Researcher: The target is the ribonuclease P protein component from Cytophagia.

Target sequence: MKQKFGKNERLCDPRLIGKLFKRGSSDVQTFYLFPFRVLYIYDKESTQKYPQVLFSVSKKQFKKAVDRNLVRRRCREAYRLHKELLIASSAGAPPSYIAFLYLAKEITTYDVIEQAMKQTLKKMGKTPPAP

Starting minibinder: QEEFMSDEELQEIFELAEDQAEDEEEDEDDFEQGAILMAMLYQIIQQQGNESMLEQLMSSPIAQRAFNYILERNQ

A model of the two together, with the target as the first chain:
């Protein structure tokens, strides 16, 4: 049975993305786990089973679009395959909105991305919502 | 509930949308997500009356392709 990554799981709202990137916001939780910086928000109003997510790769670090697309594709595939770890790890509702920022200076292998994604999802699920 | 978005926030999201929509042929799913983001960003920029960001967005070939994609899908 194939894991899906549907249209409703893709974060496309600029206002929500703006909230995710706003420094000093008490609503945004973050941590670093090589190669990712992860930003996420819990939204009590959301009823979706899975978060809306985006994968960001720096144009400053990777000038070629083909390289950035490759990294995003690997991150997205790893997320698609392992997103149930987030659901299983969460005591309550999972985060509603997540941004995965790829911060490594080189393109890592898929295996590195996959293992990091699994650990990131487990850690995110074990971190309770802010009071 | 609709917060005013600063030039810095708009610019950051515009660059993200451009990056995701940069190459339709490489990954249609990335392109579609970026195109939807670009279209929603355009609406916000227009509603806020941000003429500088509107000019920047309208001069972007990537944004123009994203808008055409959205229009074609909607007929």
């Amino acid at each position: 049975m194939k894991q899906k990554f549907g249209k409703n799981e893709r974060l496309c709202d600029p206002r929500l993305i703006g909230k995710l990137f706003k420094r000093g916001s008490s609503d945004v939780q973050t941590f670093y786990l090589f190669p990712f910086r992860v930003l996420y928000i819990y939204d009590k109003e959301s009823t979706q089973k899975y978060p809306q997510v985006l994968f960001s790769v720096s144009k400053k670090q990777f000038k070629k679009a083909v390289d950035r697309n490759l990294v995003r594709r690997r991150c997205r595939e790893a997320y698609r395959l392992h997103k149930e770890l987030l659901i299983a790890s969460s005591a309550g509702a999972p985060p509603s909105y997540i941004a995965f920022l790829y911060l490594a200076k080189e393109i890592t292998t898929y295996d590195v991305i996959e293992q990091a994604m699994k650990q990131t999802l487990k850690k995110m699920g074990k971190t309770p919502p802010a009071p | 509930q609709e917060e005013f978005m600063s030039d810095e926030e708009l610019q950051e999201i515009f660059e993200l949308a451009e990056d995701q929509a940069e190459d339709e042929e490489e990954d249609e799913d990335d392109f579609e997500q970026g195109a939807i983001l670009m279209a929603m960003l355009y609406q916000i920029i227009q509603q806020q009356g941000n003429e500088s960001m509107l000019e920047q967005l309208m001069s972007s070939p990537i944004a123009q392709r994203a808008f055409n994609y959205i229009l074609e899908r909607n007929q």

Modeller: All structures and binding effects here are model predictions, so experiments might show something different.

Researcher: The first mutant is E3Q+I13A+D19S. Binder E3 contacts target R15 and K22, I13 rests on target P14 and I17, and D19 forms salt bridges with target R68 and R72. Would these changes disrupt binding?

Modeller: Yes, predicted binding weakens, so the starting design remains the running best. Q3 loses the salt bridge to target K22, A13 hardly reaches its partners, and S19 only grazes target K59. Lost packing and lost charge pairing could both contribute.

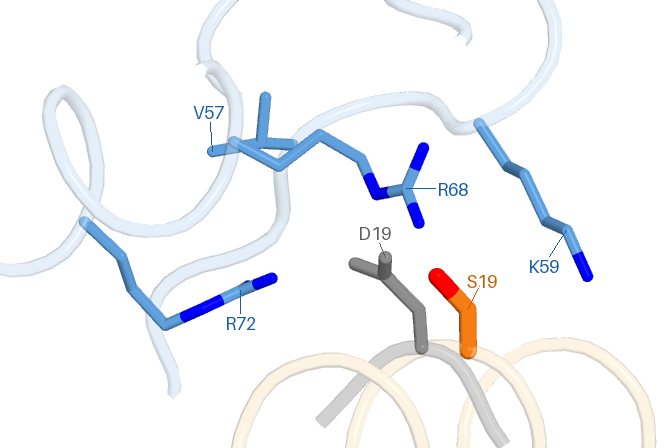
D19S, with the old side chain in gray, the new one in orange, and target V57, K59, R68 and R72 in blue. Only one of the repeated predictions is pictured each time, with dashes for its possible hydrogen bonds; the description keeps to bonds found in a majority of the models.

Researcher: Binder I13 sits on target P14 and I17, and I44 on target P14 and R15, while D27 and D30 pair with target arginines. What's the verdict on I13L+D27Q+D30S+I44Y?

Modeller: Unfavorable: weaker predicted binding. L13 keeps the same partners, but Y44 leaves target P14, and the neutral replacements give up salt bridges to target R72, R73 and R76. Removing acids from such a basic patch is a plausible cost.

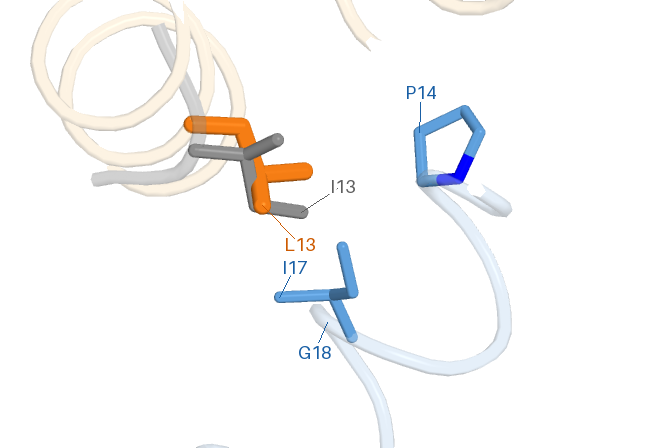
I13L beside target P14, I17 and G18.

Researcher: Binder D23 grazes target N69. In helix 2, D29 pairs with target R10, Q33 hydrogen-bonds to the backbone of target L11 and V53, and L41 meets target P14. Is binding worse or better with D23Y+D29L+Q33F+L41V?

Modeller: Far worse in the prediction, with no reliable placement of the binder. Phenylalanine cannot make glutamine's side-chain hydrogen bonds, which makes Q33F one suspect among the four.

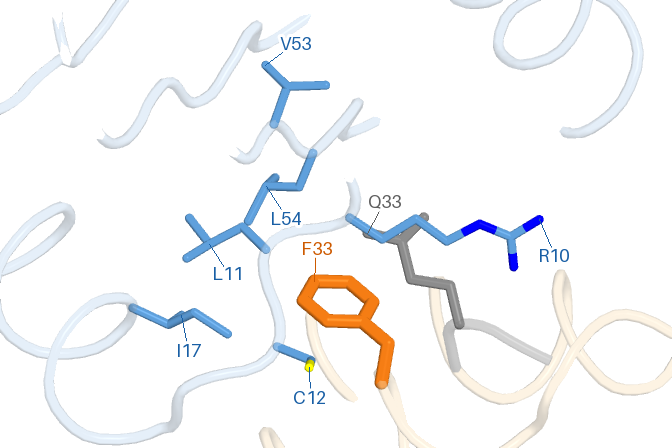
Q33F among target R10, L11, C12 and V53.

Researcher: I'm tempted to drop D19N+D30L+L41I+I44A. Binder D19 and D30 pair with the target's R68, R72 and R76 cluster, and L41 and I44 cover target P14. Would I miss a better binder?

Modeller: No, drop it; predicted binding declines sharply. No dependable bound structure emerges, so I can only infer that removing two acids while altering the nonpolar packing is too much.

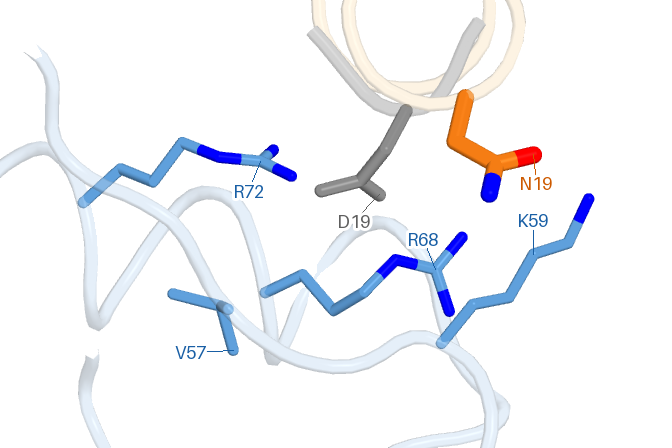
D19N near target K59, R68 and R72.

Researcher: Binder L37, in helix 2, lies against target P14 and I17. How does predicted affinity change with L37I?

Modeller: Predicted affinity rises, and this becomes the running best. I37 keeps target I17 and trades P14 for C12, which binder M40 now also touches. Isoleucine branches closer to the backbone than leucine, and that shape may fit this nonpolar patch better.

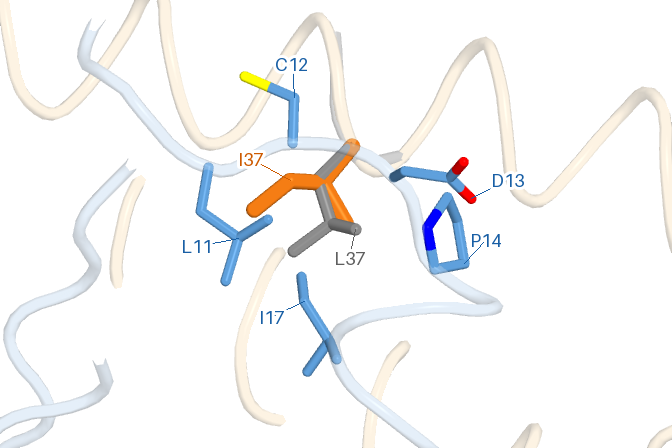
L37I beside target C12, P14 and I17.

Researcher: Binder D19 pairs with target R68 and R72, and D27 with target R73 and R76. Q20 skims target L54, F55 and R72, and I44 meets target P14 and R15. Does D19E+Q20F+D27Y+I44W weaken or strengthen binding?

Modeller: It greatly weakens modelled binding. The aromatic rings all find target arginines to lie against, but the salt bridges at positions 19 and 27 vanish, with E19 turning toward target K59. The added bulk may fit poorly as well as costing charge pairing.

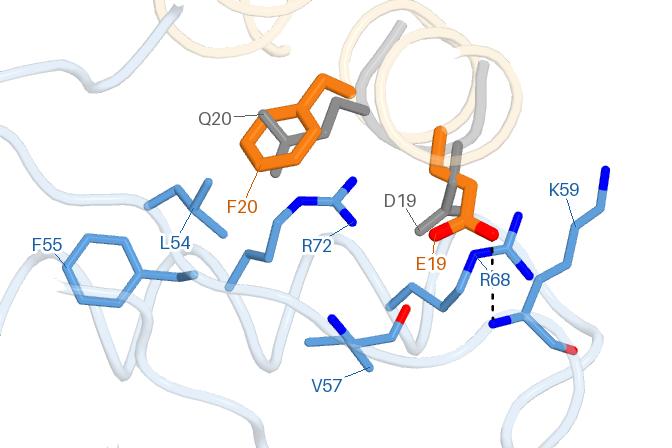
D19E+Q20F near target F55, K59, R68 and R72.

Researcher: Binder E3 hydrogen-bonds to target R15, I13 meets target P14 and I17, E26 contacts target N69 and R73, and E32 pairs with target K7. Would E3R+I13V+E26P+E32Q disrupt binding?

Modeller: No, predicted binding looks undisturbed, and the running best stays. V13 keeps both partners, and Q32 hydrogen-bonds to target R10. R3 adds a hydrogen bond to target R15 but nears the like-charged K22, while P26 makes little contact. Gains and losses may cancel.

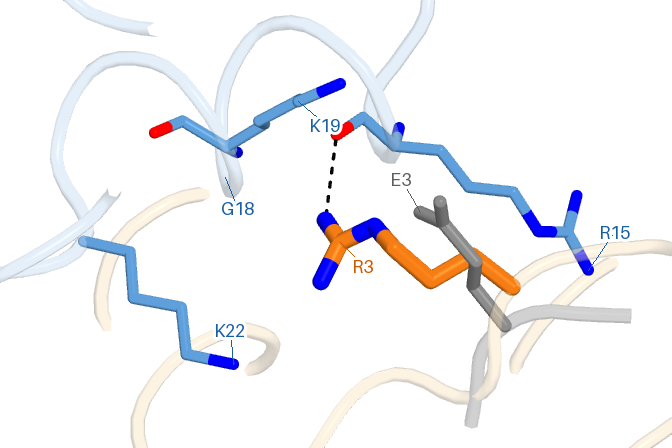
E3R near target R15 and K22.

Researcher: Binder F4 brushes target R15. In helix 1, I13 covers target P14 and I17, and L16 covers target F21 and L54. What's the verdict on F4M+I13F+L16I?

Modeller: Unfavorable: much weaker predicted binding. The binder's position is too uncertain to read contacts from, though a ring at position 13 may crowd a site that accommodates isoleucine or valine.

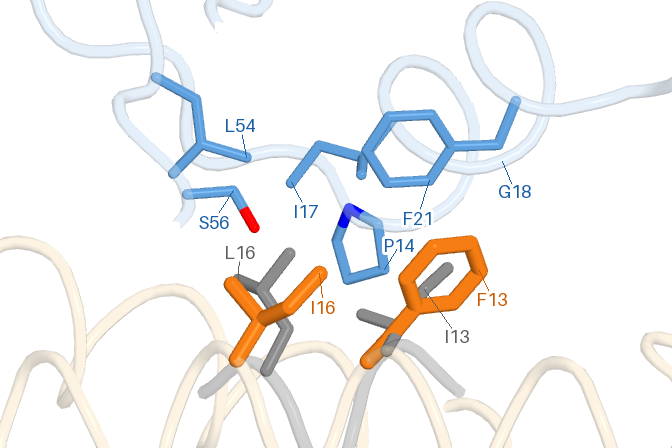
I13F+L16I beside target P14, I17, F21 and L54.

Researcher: Binder M5, I13 and I44 surround target P14, with I37 nearby on target C12 and I17. Is binding worse or better with M5Y+I13W+I37M+I44M?

Modeller: It is predicted to be far worse, with no trustworthy bound arrangement. The replacements are still largely hydrophobic, so size and shape probably matter here. A large ring at 13 is again a suspect, though its effect isn't isolated.

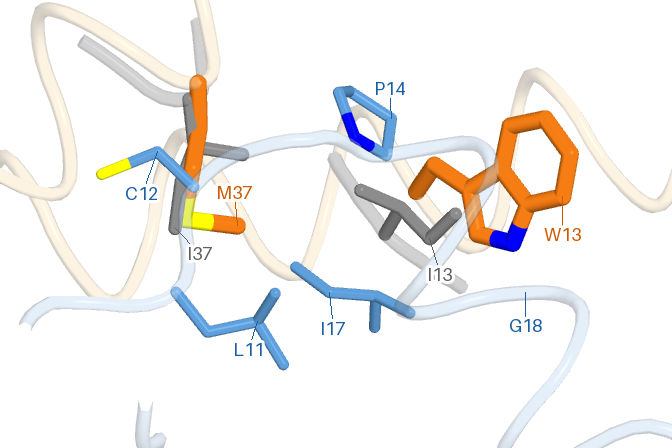
I13W+I37M around target C12, P14 and I17.

Researcher: I'm inclined to skip I44V, which shortens a helix 2 side chain touching target P14 and R15. Would that mean missing a better binder?

Modeller: No, it is expected to bind about the same, and it isn't carried forward here. V44 keeps target R15 and lets go of P14, suggesting that this position's contact with the proline is dispensable.

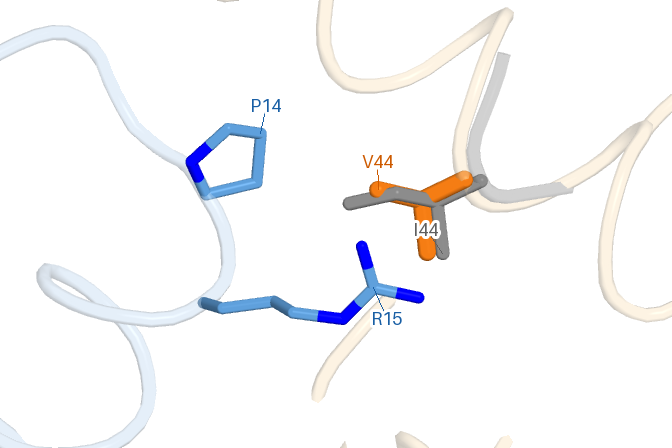
I44V beside target P14 and R15.

Researcher: Binder L16 rests on target F21 and L54, D19 pairs with target R68 and R72, and loop residue E26 contacts target N69 and R73. Describe the change in predicted affinity from L16I+D19S+E26L.

Modeller: Predicted affinity rises, and all three changes join L37I in the running best. I16 keeps both partners, S19 hydrogen-bonds to both arginines, and L26 lies across target A65, V66 and N69. That new nonpolar packing may outweigh the lost salt bridges. L16I and D19S each appeared in a weaker mutant earlier, so a combination's result doesn't settle the worth of each member.

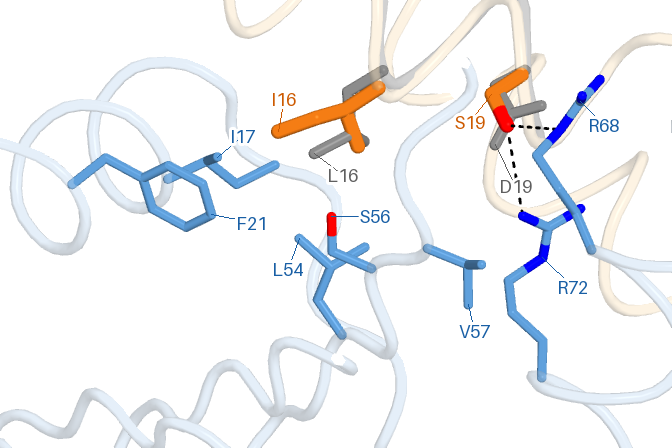
L16I+D19S among target F21, L54, R68 and R72.

Researcher: Binder I36, within helix 2, touches target C12. Does I36P weaken or strengthen binding?

Modeller: It weakens computed binding severely. P36 still touches target C12, so that contact doesn't explain it. Proline lacks the backbone hydrogen that a helix needs for bonding, and a distorted helix would be consistent with binder E32 losing its salt bridge to target K7.

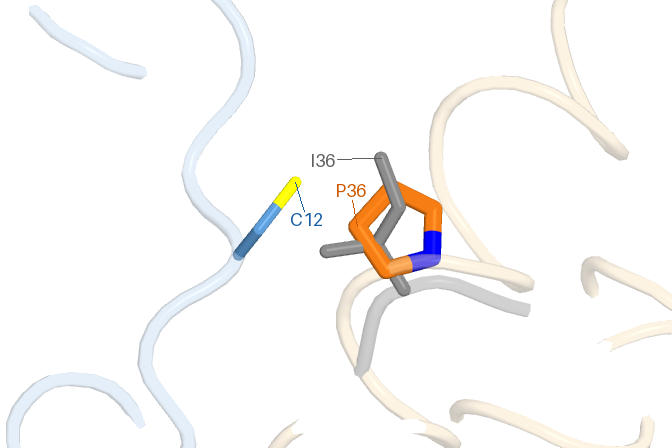
I36P beside target C12.

Researcher: Binder E2 only skims target R15, as E9 does target G18 and K22. Q20 leans on target R72, and I44 on target P14 and R15. Would E2G+E9Q+Q20L+I44V disrupt binding?

Modeller: No, it enhances predicted binding, and all four enter the running best. G2 and Q9 stay peripheral, L20 lies against target R72, and V44 keeps target R15. Binder D27 also gains a hydrogen bond to target N69. Leucine may suit the arginine's hydrocarbon stem, but the contacts don't clearly explain the gain, and I44V alone was neutral earlier.

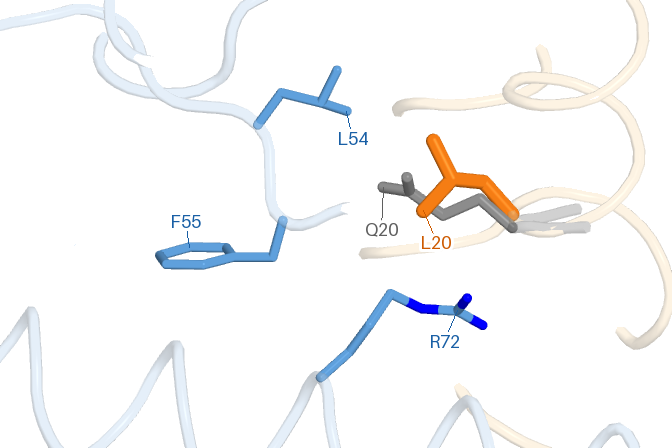
Q20L near target L54, F55 and R72.

Researcher: Binder E22, in helix 1, touches target A65 and forms a salt bridge with target R68. What's the verdict on E22Y?

Modeller: Unfavorable: modelled binding is weaker. Y22 still touches target A65, but the salt bridge is gone. With no other contacts changing, the negative charge seems to be what matters.

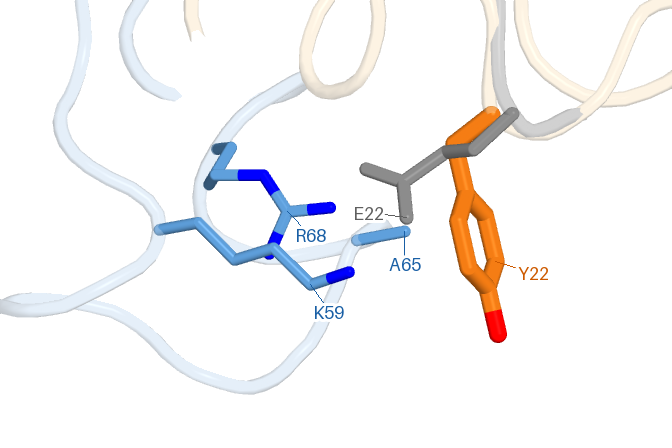
E22Y near target K59, A65 and R68.

Researcher: Binder I13 and I16 cover target P14, I17, F21 and L54, while D27 engages target N69 and R76. Is binding worse or better with I13R+I16H+D27P?

Modeller: Much worse by prediction, and the binder can't be placed with confidence. Charged or polar groups probably suit that hydrophobic surface poorly, and proline removes an acid while constraining the loop.

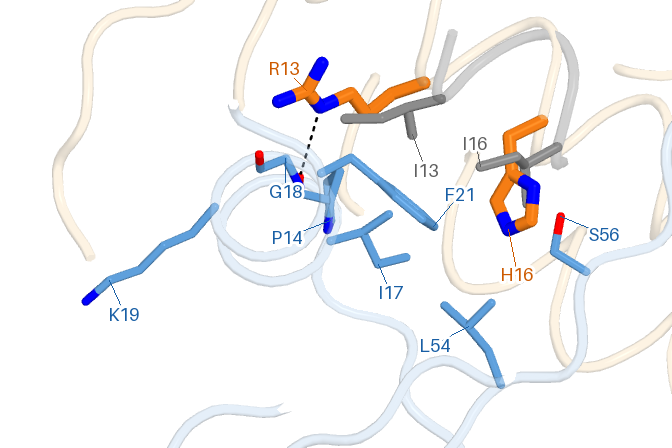
I13R+I16H beside target P14, I17, F21 and L54.

Researcher: Binder E22 contacts target A65 and R68, L26 covers target A65, V66 and N69, and Q47 hydrogen-bonds to target R15. If I drop E22D+L26P+Q47R, do I miss a better binder?

Modeller: No, drop it; expected binding declines. D22 pairs with target K59 and R68, but P26 gives up the leucine's packing, and R47 puts a positive charge beside target R15. Either of those two could account for the loss.

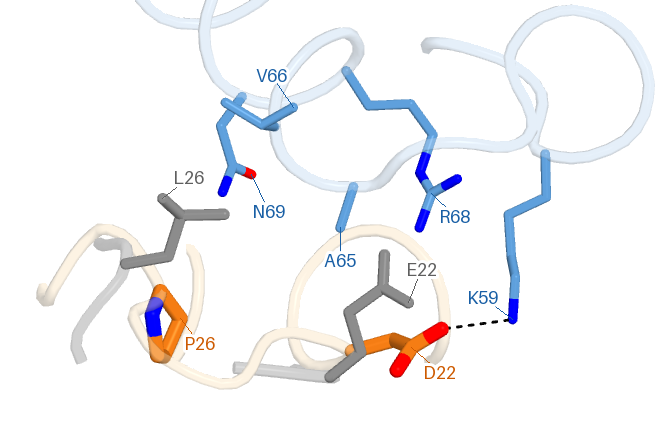
E22D+L26P among target K59, A65, V66, R68 and N69.

Researcher: Binder E3 bonds through its backbone to target R15, L26 sits on target A65, V66 and N69, and E32 pairs with target K7. What happens to predicted affinity with E3R+L26Q+E32K?

Modeller: Predicted affinity falls. R3 scarcely reaches target R15, Q26 retains only target N69, and K32 has no stable partner. Lost nonpolar contact and added positive charge against a basic target are both likely costs.

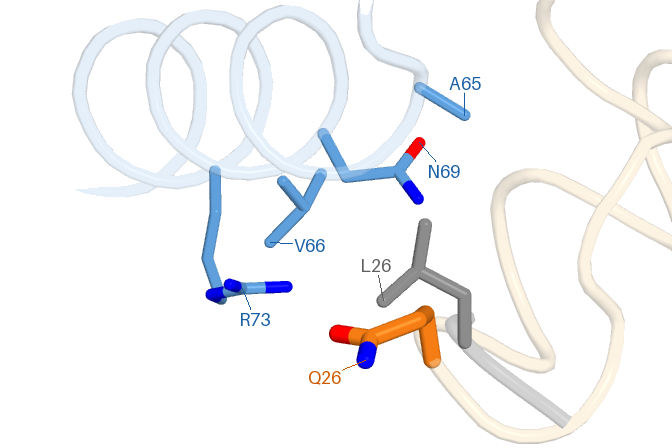
L26Q near target A65, V66, N69 and R73.

Researcher: Which design is best overall?

Modeller: The one carrying E2G+E9Q+L16I+D19S+Q20L+E26L+L37I+I44V. It is predicted to bind far better than the start, with a confidently modelled interface.

Final sequence: QGEFMSDEQLQEIFEIAESLAEDEELDEDDFEQGAIIMAMLYQVIQQQGNESMLEQLMSSPIAQRAFNYILERNQ

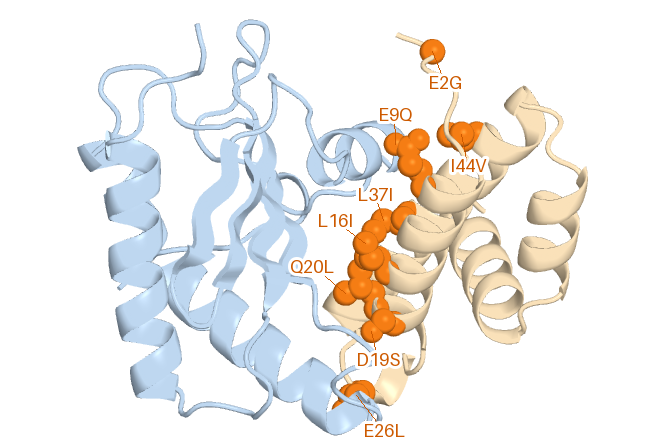
The final complex, with the target in pale blue, the binder in pale orange, and side chains that differ from the start as orange spheres.

Researcher: What does this target want from a binder?

Modeller: The predictions favor medium-sized hydrophobic side chains over target C12, P14, I17, F21 and L54. Binder I13, I16, I36 and I37 supply them, supported by M5, M40 and L41. Isoleucine over leucine at 37 is the one gain isolated by a single change, and position 44 accepts isoleucine or valine. Leucine at 26, against target A65 and V66, and at 20, against target R72, also looks favorable, though that evidence comes from combined changes.

Around this packing, the predictions favor acids facing the target's basic residues: binder E22 with target R68, D27 and D30 with the target's R72 and R76 patch, D29 with target R10, and E32 with target K7. Neutral hydrogen-bonding groups serve elsewhere, with S19 reaching target R68 and R72, Q33 the target backbone, and Q47 target R15.

The clearest things to avoid are proline at 36, inside helix 2, and losing the acid at 22. With less certainty, because the changes came in groups, the predictions also disfavor rings or charge at 13, a ring at 33, removing the acids at 27 and 30, and positive charge at 32 or 47.